User: A tryptophan on a loop stands out at this site on bacterial 1-deoxy-D-xylulose-5-phosphate synthase. How does an 83-residue minibinder meet it?

Target: MLKYIELKSGQNDQGPAWIARVKLSKSGRTVYFNGKALKRADGKGISANYFDLETGEEYWVSGVKKNAQDRHWAGAGIVWIESGVVAEYLKIIGADKIDECLLKVIADLPETEVEKFRNLENTRLA

Starting binder: GRPASDLTPQEFVYLADGWTEVEGSPEARRIMRELGIEPSDDMPEAIKRVFEELLRNNPEFRAEYERHPKEFDAFMAELEAAQ

The two are predicted to dock like this:
Amino acid sequence: MLKYIELKSGQNDQGPAWIARVKLSKSGRTVYFNGKALKRADGKGISANYFDLETGEEYWVSGVKKNAQDRHWAGAGIVWIESGVVAEYLKIIGADKIDECLLKVIADLPETEVEKFRNLENTRLA
Amino acid sequence: GRPASDLTPQEFVYLADGWTEVEGSPEARRIMRELGIEPSDDMPEAIKRVFEELLRNNPEFRAEYERHPKEFDAFMAELEAAQ
């Protein structure tokens, strides 16, 4: 599944951001990305809707947008995109090529081992 | 439906940021349903009305706006320019 992911903690809305293929938990409330498990927060602020189960770092996770304006809210900065999803992303936004003013192509991130987080997710769910 | 002034700041961002998601934001769709906003509506105008109602009638939202006034103003200006 293709998602937009942005680190929010300590970044003043200019944090690292990715367009990447991720795995979801069965409930869809956990996103597994880049060796991390990001749990849906029933949060109250505008800055973040997920947090890293290991570090507590806050993230914004959304679907990709058809208008190519993926940065969360009023954020800025280059968004990294996995090479393996570029063709799918370009089809979504109706473009022939990556806009290098907005996106930088990176190598695909390693797959996240879902089972590594099973115990931690169960503790955090309570 | 639910009055627009009851939205939390995060719910407003889900609505305002998520209506352009390709597969549809489940959160944005839930909020649209609760507010009686149809997908066929002029979404920028509907979102602007929600924002103004929140500023008028929701102290928590007003406090959040005051923490990030430049960001909110920039976002709303970009939304209006998209019309």

Reply: None of these binders has been made or tested, so structures and binding effects alike are predictions. The binder's Phe12, Val13, Glu71, Phe72 and Phe75 gather around that tryptophan, Trp73. Its first helix also covers target Ile46 and Trp60, and the following loop runs along target Gly63 to Lys66.

User: What does the binder swap E78R do?

Reply: Computed binding goes up. Glu78, in helix 5, has no lasting target contact, whereas arginine hydrogen-bonds to the backbone of target Trp73, probably helped by its reach and donor groups. This becomes the working design.

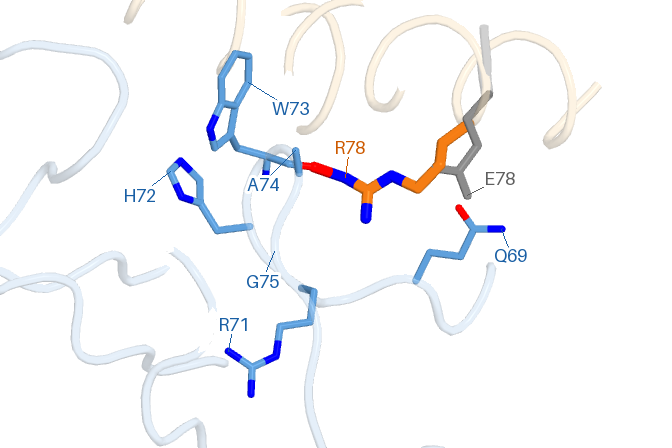
E78R near target Arg71 and Trp73, with the old side chain gray, the new one orange and target residues blue. Throughout, dashed lines are the polar contacts of just the one model drawn; the text follows the consensus of the predictions, so the two can differ.

User: And E21K?

Reply: Computed binding goes down sharply. Glu21, in the binder's loop, rests on target Gly63 and hydrogen-bonds to its backbone. With lysine, the binder cannot be placed reliably, so blaming the charge reversal is only an inference.

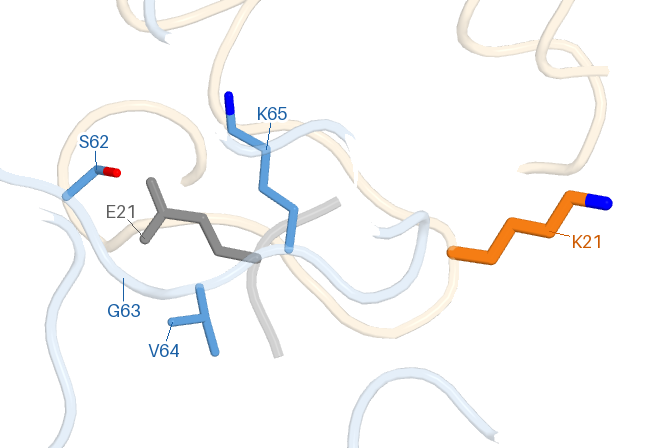
E21K overlaid on the earlier pose, beside target Gly63 and Lys65.

User: What about E21S?

Reply: Computed binding goes down. Serine only grazes target Gly63 to Lys66, apparently too short to keep glutamate's hydrogen bond.

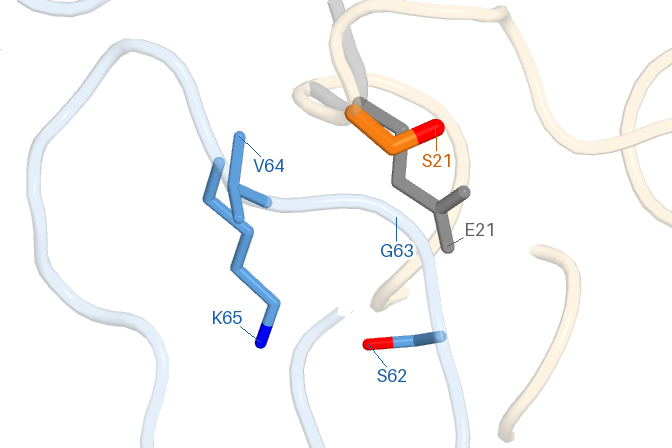
E21S beside target Gly63, Val64 and Lys65.

User: How do T20G and F75I fare together?

Reply: They raise computed binding, and both enter the working design. In the loop, Gly20 keeps threonine's backbone hydrogen bond to target Lys66 but gives up touching Asn67. Ile75, like phenylalanine, lies against target Trp73. Binder Asp17 also gains contact with target Trp60. Glycine may let the loop settle, but neither swap can be credited alone.

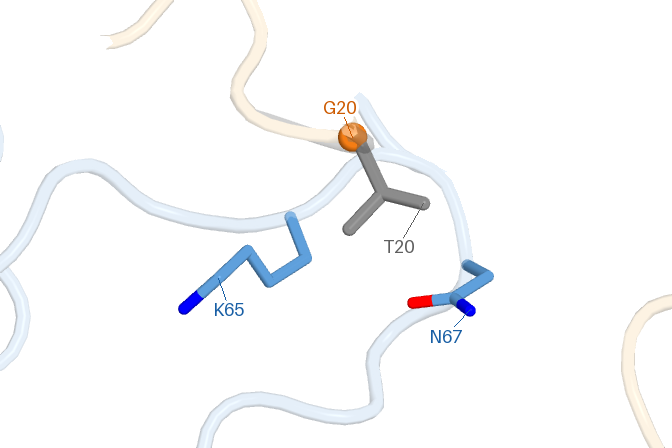
T20G beside target Lys65 and Asn67.

User: What comes of E27D with E71I?

Reply: Computed binding falls. In helix 2, Asp27 keeps the salt bridge to target Arg40 but loses the packing. Ile71 removes a negative charge near target Asp13, stays on Trp73 and trades Ala74 for Ile46. Lost packing may outweigh the relief of repulsion.

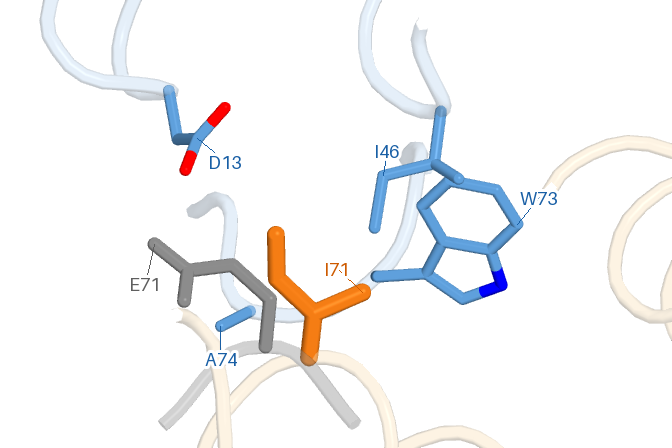
E71I among target Asp13, Ile46 and Trp73.

User: And D17E with R78P?

Reply: This step lowers computed binding. Binder Asp17 has a salt bridge to target Lys65 and touches Trp60; the longer glutamate instead bonds to target His72 and Trp73. Pro78 loses arginine's hydrogen bonds to the target backbone at Arg71 and Trp73, and may strain its helix. Either swap could be responsible.

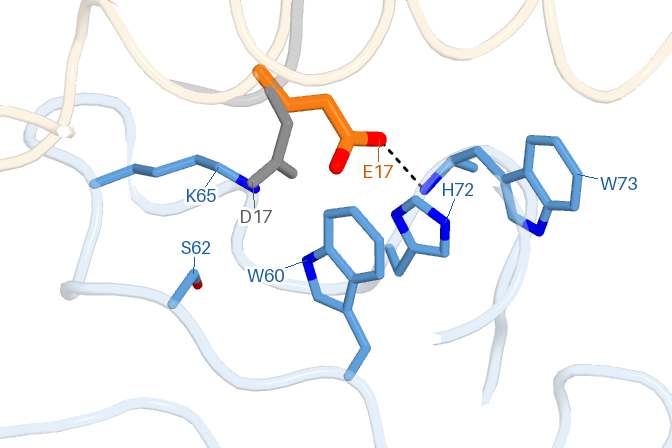
D17E among target Trp60, Lys65, His72 and Trp73.

User: What does M32R do?

Reply: Computed binding drops steeply. Neither side chain at this helix 2 position steadily touches the target, so direct contacts do not explain it. Methionine may support the binder's own fold.

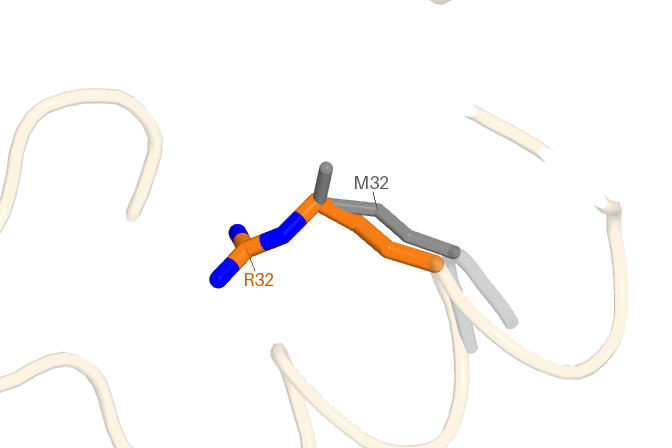
M32R, with no target residue close enough to draw.

User: How about K70Y with E71L?

Reply: Computed binding goes down. Lys70 brushes target Ala74, while tyrosine finds no stable partner. Leu71 stays on target Trp73 but leaves Ala74, and binder His68 loses Trp73. The added hydrophobic surface seems to find little to cover.

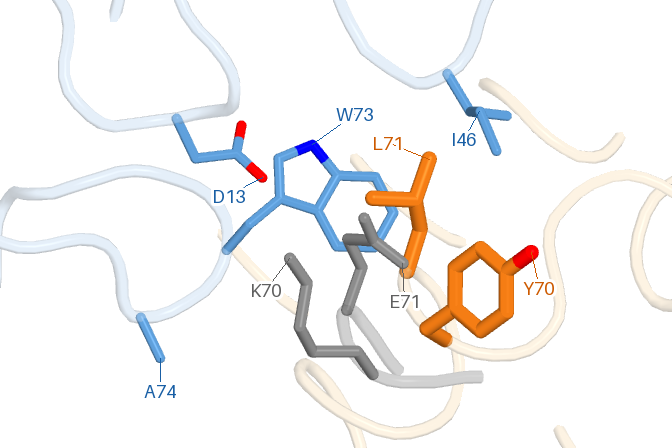
K70Y and E71L near target Trp73 and Ala74.

User: And S25E with R78E?

Reply: The pair sends computed binding far down. Glu25 gives a previously unengaged loop position a salt bridge to target Arg40, but Glu78 only skims target Gln69. Losing arginine's bonds to the target backbone is the likelier cause, consistent with the first step.

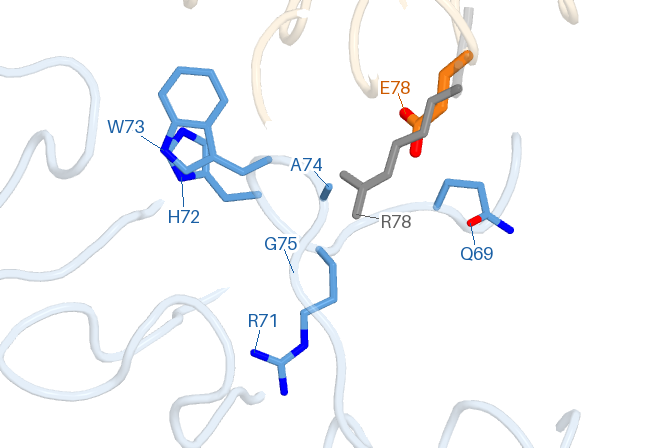
R78E near target Gln69, Arg71 and Trp73.

User: What happens with E64R?

Reply: There is a large fall in computed binding. Glu64, in helix 4, lies against target Ile46, while arginine makes only glancing contact with it and Lys44. A positive charge may be unwelcome near that lysine.

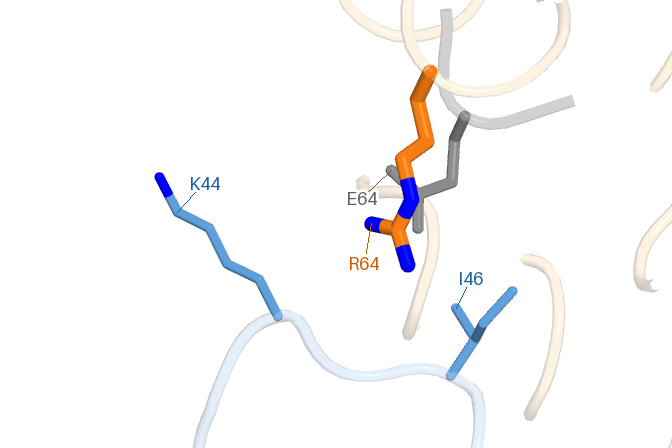
E64R beside target Lys44 and Ile46.

User: What about Q10D with E71W?

Reply: Computed binding goes down sharply. In helix 1, Gln10 hydrogen-bonds to the target backbone at Gly43 and Gly45. Aspartate, shorter and lacking a donor, keeps only the contact with target Lys44. Trp71 bonds to target Asp13 and spreads over Ile46, Ser47 and Trp73, so a broader footprint at one position is no guarantee. The two effects cannot be separated.

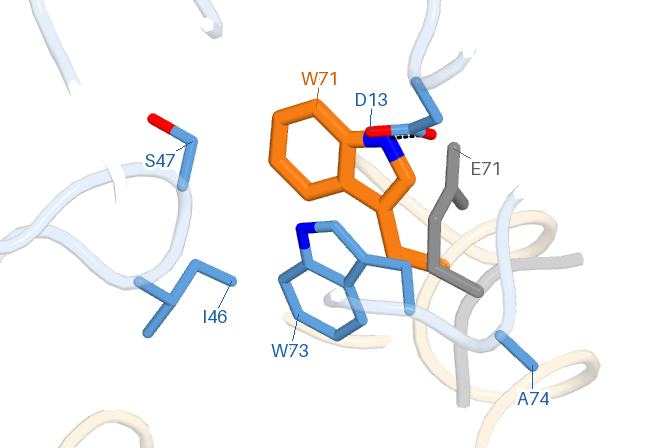
E71W among target Asp13, Ile46, Ser47 and Trp73.

User: And F72W?

Reply: Computed binding falls a long way. Phe72, in helix 5, rests on target Ile46, and tryptophan reaches Trp73 as well. These contacts do not account for the loss; perhaps the larger ring fits the binder poorly.

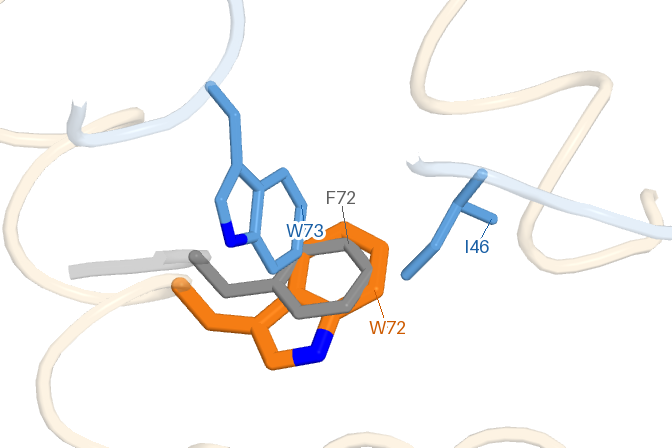
F72W beside target Ile46 and Trp73.

User: How does R49K fare?

Reply: It lowers computed binding. Neither residue holds the target from this helix 3 position. Binder Asp17 and His68 lose their packing on target Trp60 and Trp73 while other contacts form, so the effect is presumably indirect.

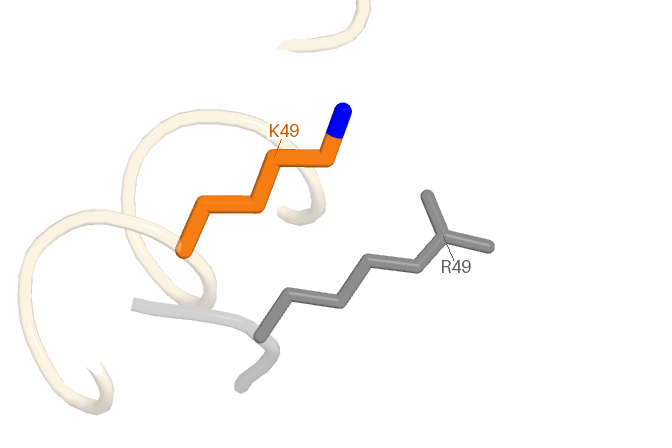
R49K, with no target residue near enough to show.

User: What does E71P do?

Reply: Computed binding goes down. Proline touches target Ile46 and Trp73 but gives up Ala74, and binder Asp17, Glu64 and His68 all lose packing. Lacking a backbone amide hydrogen, proline may disturb helix 5, though the step containing Ile71 loses the same contacts.

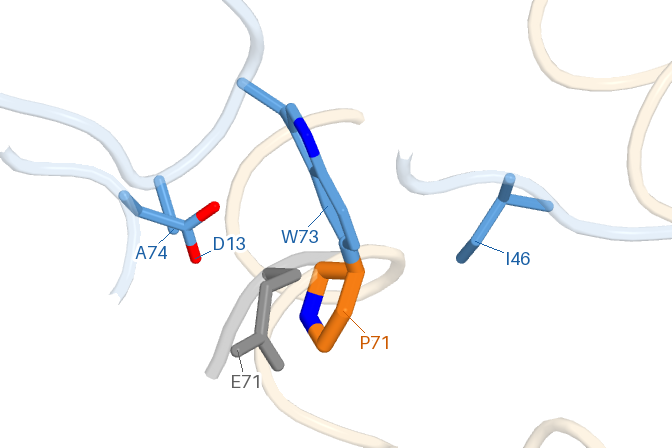
E71P among target Ile46, Trp73 and Ala74.

User: And E64Y with E71H?

Reply: Computed binding declines. Tyr64 adds a hydrogen bond to the backbone of target Ile46, and His71 adds bonds to target Trp73. However, binder His68 and Ile75 come off Trp73, so the new contacts may displace more useful ones.

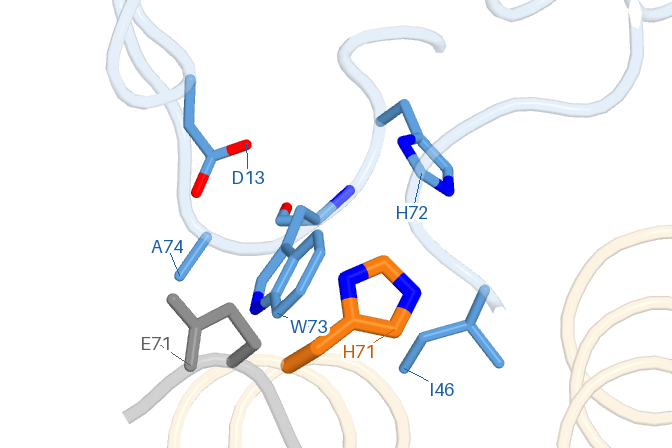
E71H near target Ile46, His72 and Trp73.

User: What about P9K?

Reply: Computed binding drops heavily. Pro9 only brushes target Ile46, and the lysine variant has no dependable placement to interpret. Proline may help shape the start of helix 1.

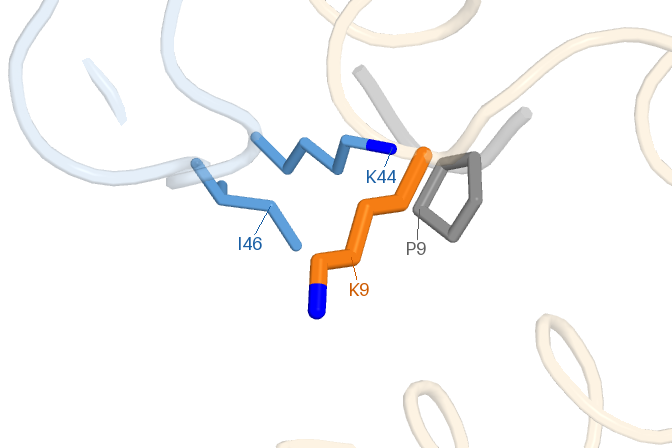
P9K near target Lys44 and Ile46.

User: And I75Y?

Reply: Computed binding goes up sharply, and the swap joins the working design. Like isoleucine, tyrosine lies against target Trp73, but it also hydrogen-bonds to that residue's backbone. An aromatic ring tipped with a hydroxyl probably suits a spot offering both a flat side chain and exposed backbone.

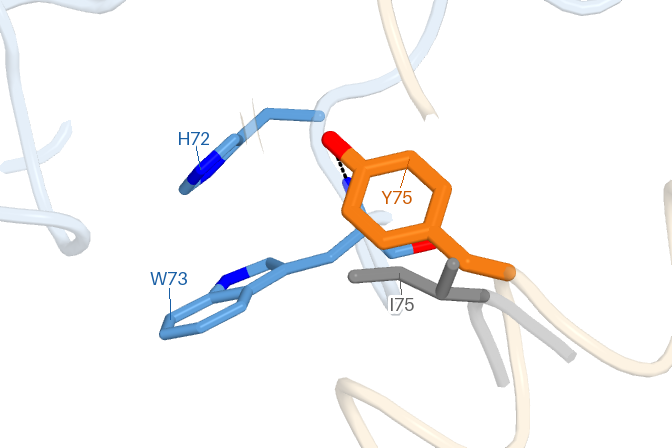
I75Y beside target His72 and Trp73.

User: How do E21D and V22E fare?

Reply: Together they lower computed binding. Asp21 keeps the bond to target Gly63 and adds a salt bridge to Lys65. Glu22 keeps valine's contacts with target Lys66 and Ile92 and makes a backbone hydrogen bond with Val64. The contacts leave the loss unexplained, although placing a charge against that isoleucine could be costly.

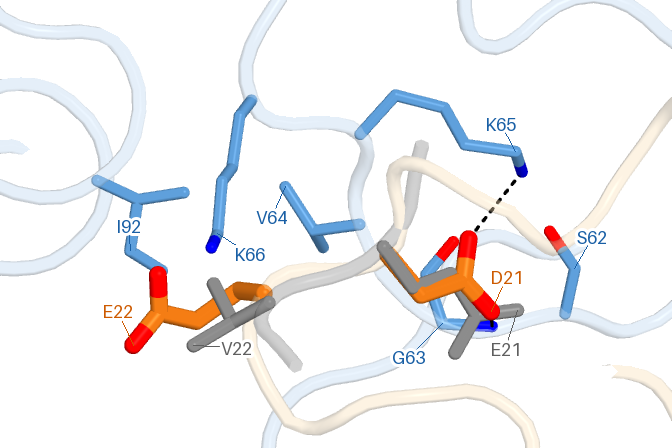
E21D and V22E near target Gly63, Lys65, Lys66 and Ile92.

User: Which design comes out best?

Reply: The one carrying E78R, T20G and Tyr75, reached through F75I and then I75Y. Its computed binding is far above the starting binder's.

Its sequence: GRPASDLTPQEFVYLADGWGEVEGSPEARRIMRELGIEPSDDMPEAIKRVFEELLRNNPEFRAEYERHPKEFDAYMARLEAAQ

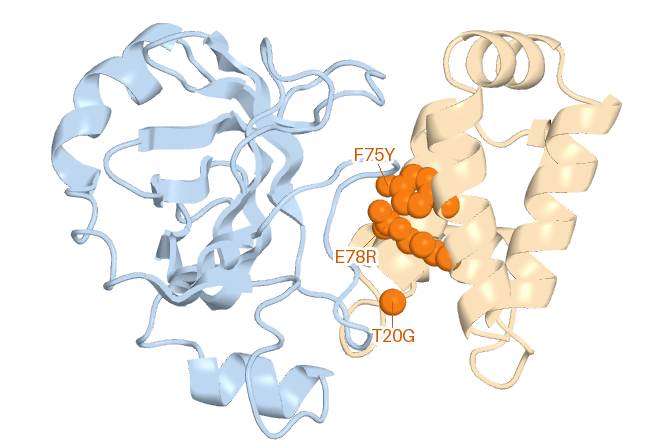
The final complex, with the target pale blue, the binder pale orange and side chains that differ from the start as orange spheres.

User: What does this target want from a binder?

Reply: The predictions favor side chains that both lie against target Trp73 and hydrogen-bond to its loop's backbone, as binder Tyr75 and Arg78 do. They favor keeping binder Gln10 and Glu21 for bonds to the target backbone, and Asp17 and Glu27 opposite target Lys65 and Arg40. Binder Val13, Tyr14 and Phe72 supply hydrophobic cover for target Ile46 and Trp60, as Val22 does for target Ile92.

In the binder, they disfavor positive charge at positions 9, 21, 32 and 64, tryptophan at 72 and proline at 71. Every step replacing binder Glu71 lowers computed binding despite its closeness to target Asp13, although most include a second swap. Extra contacts are a poor guide, especially when they cost existing ones.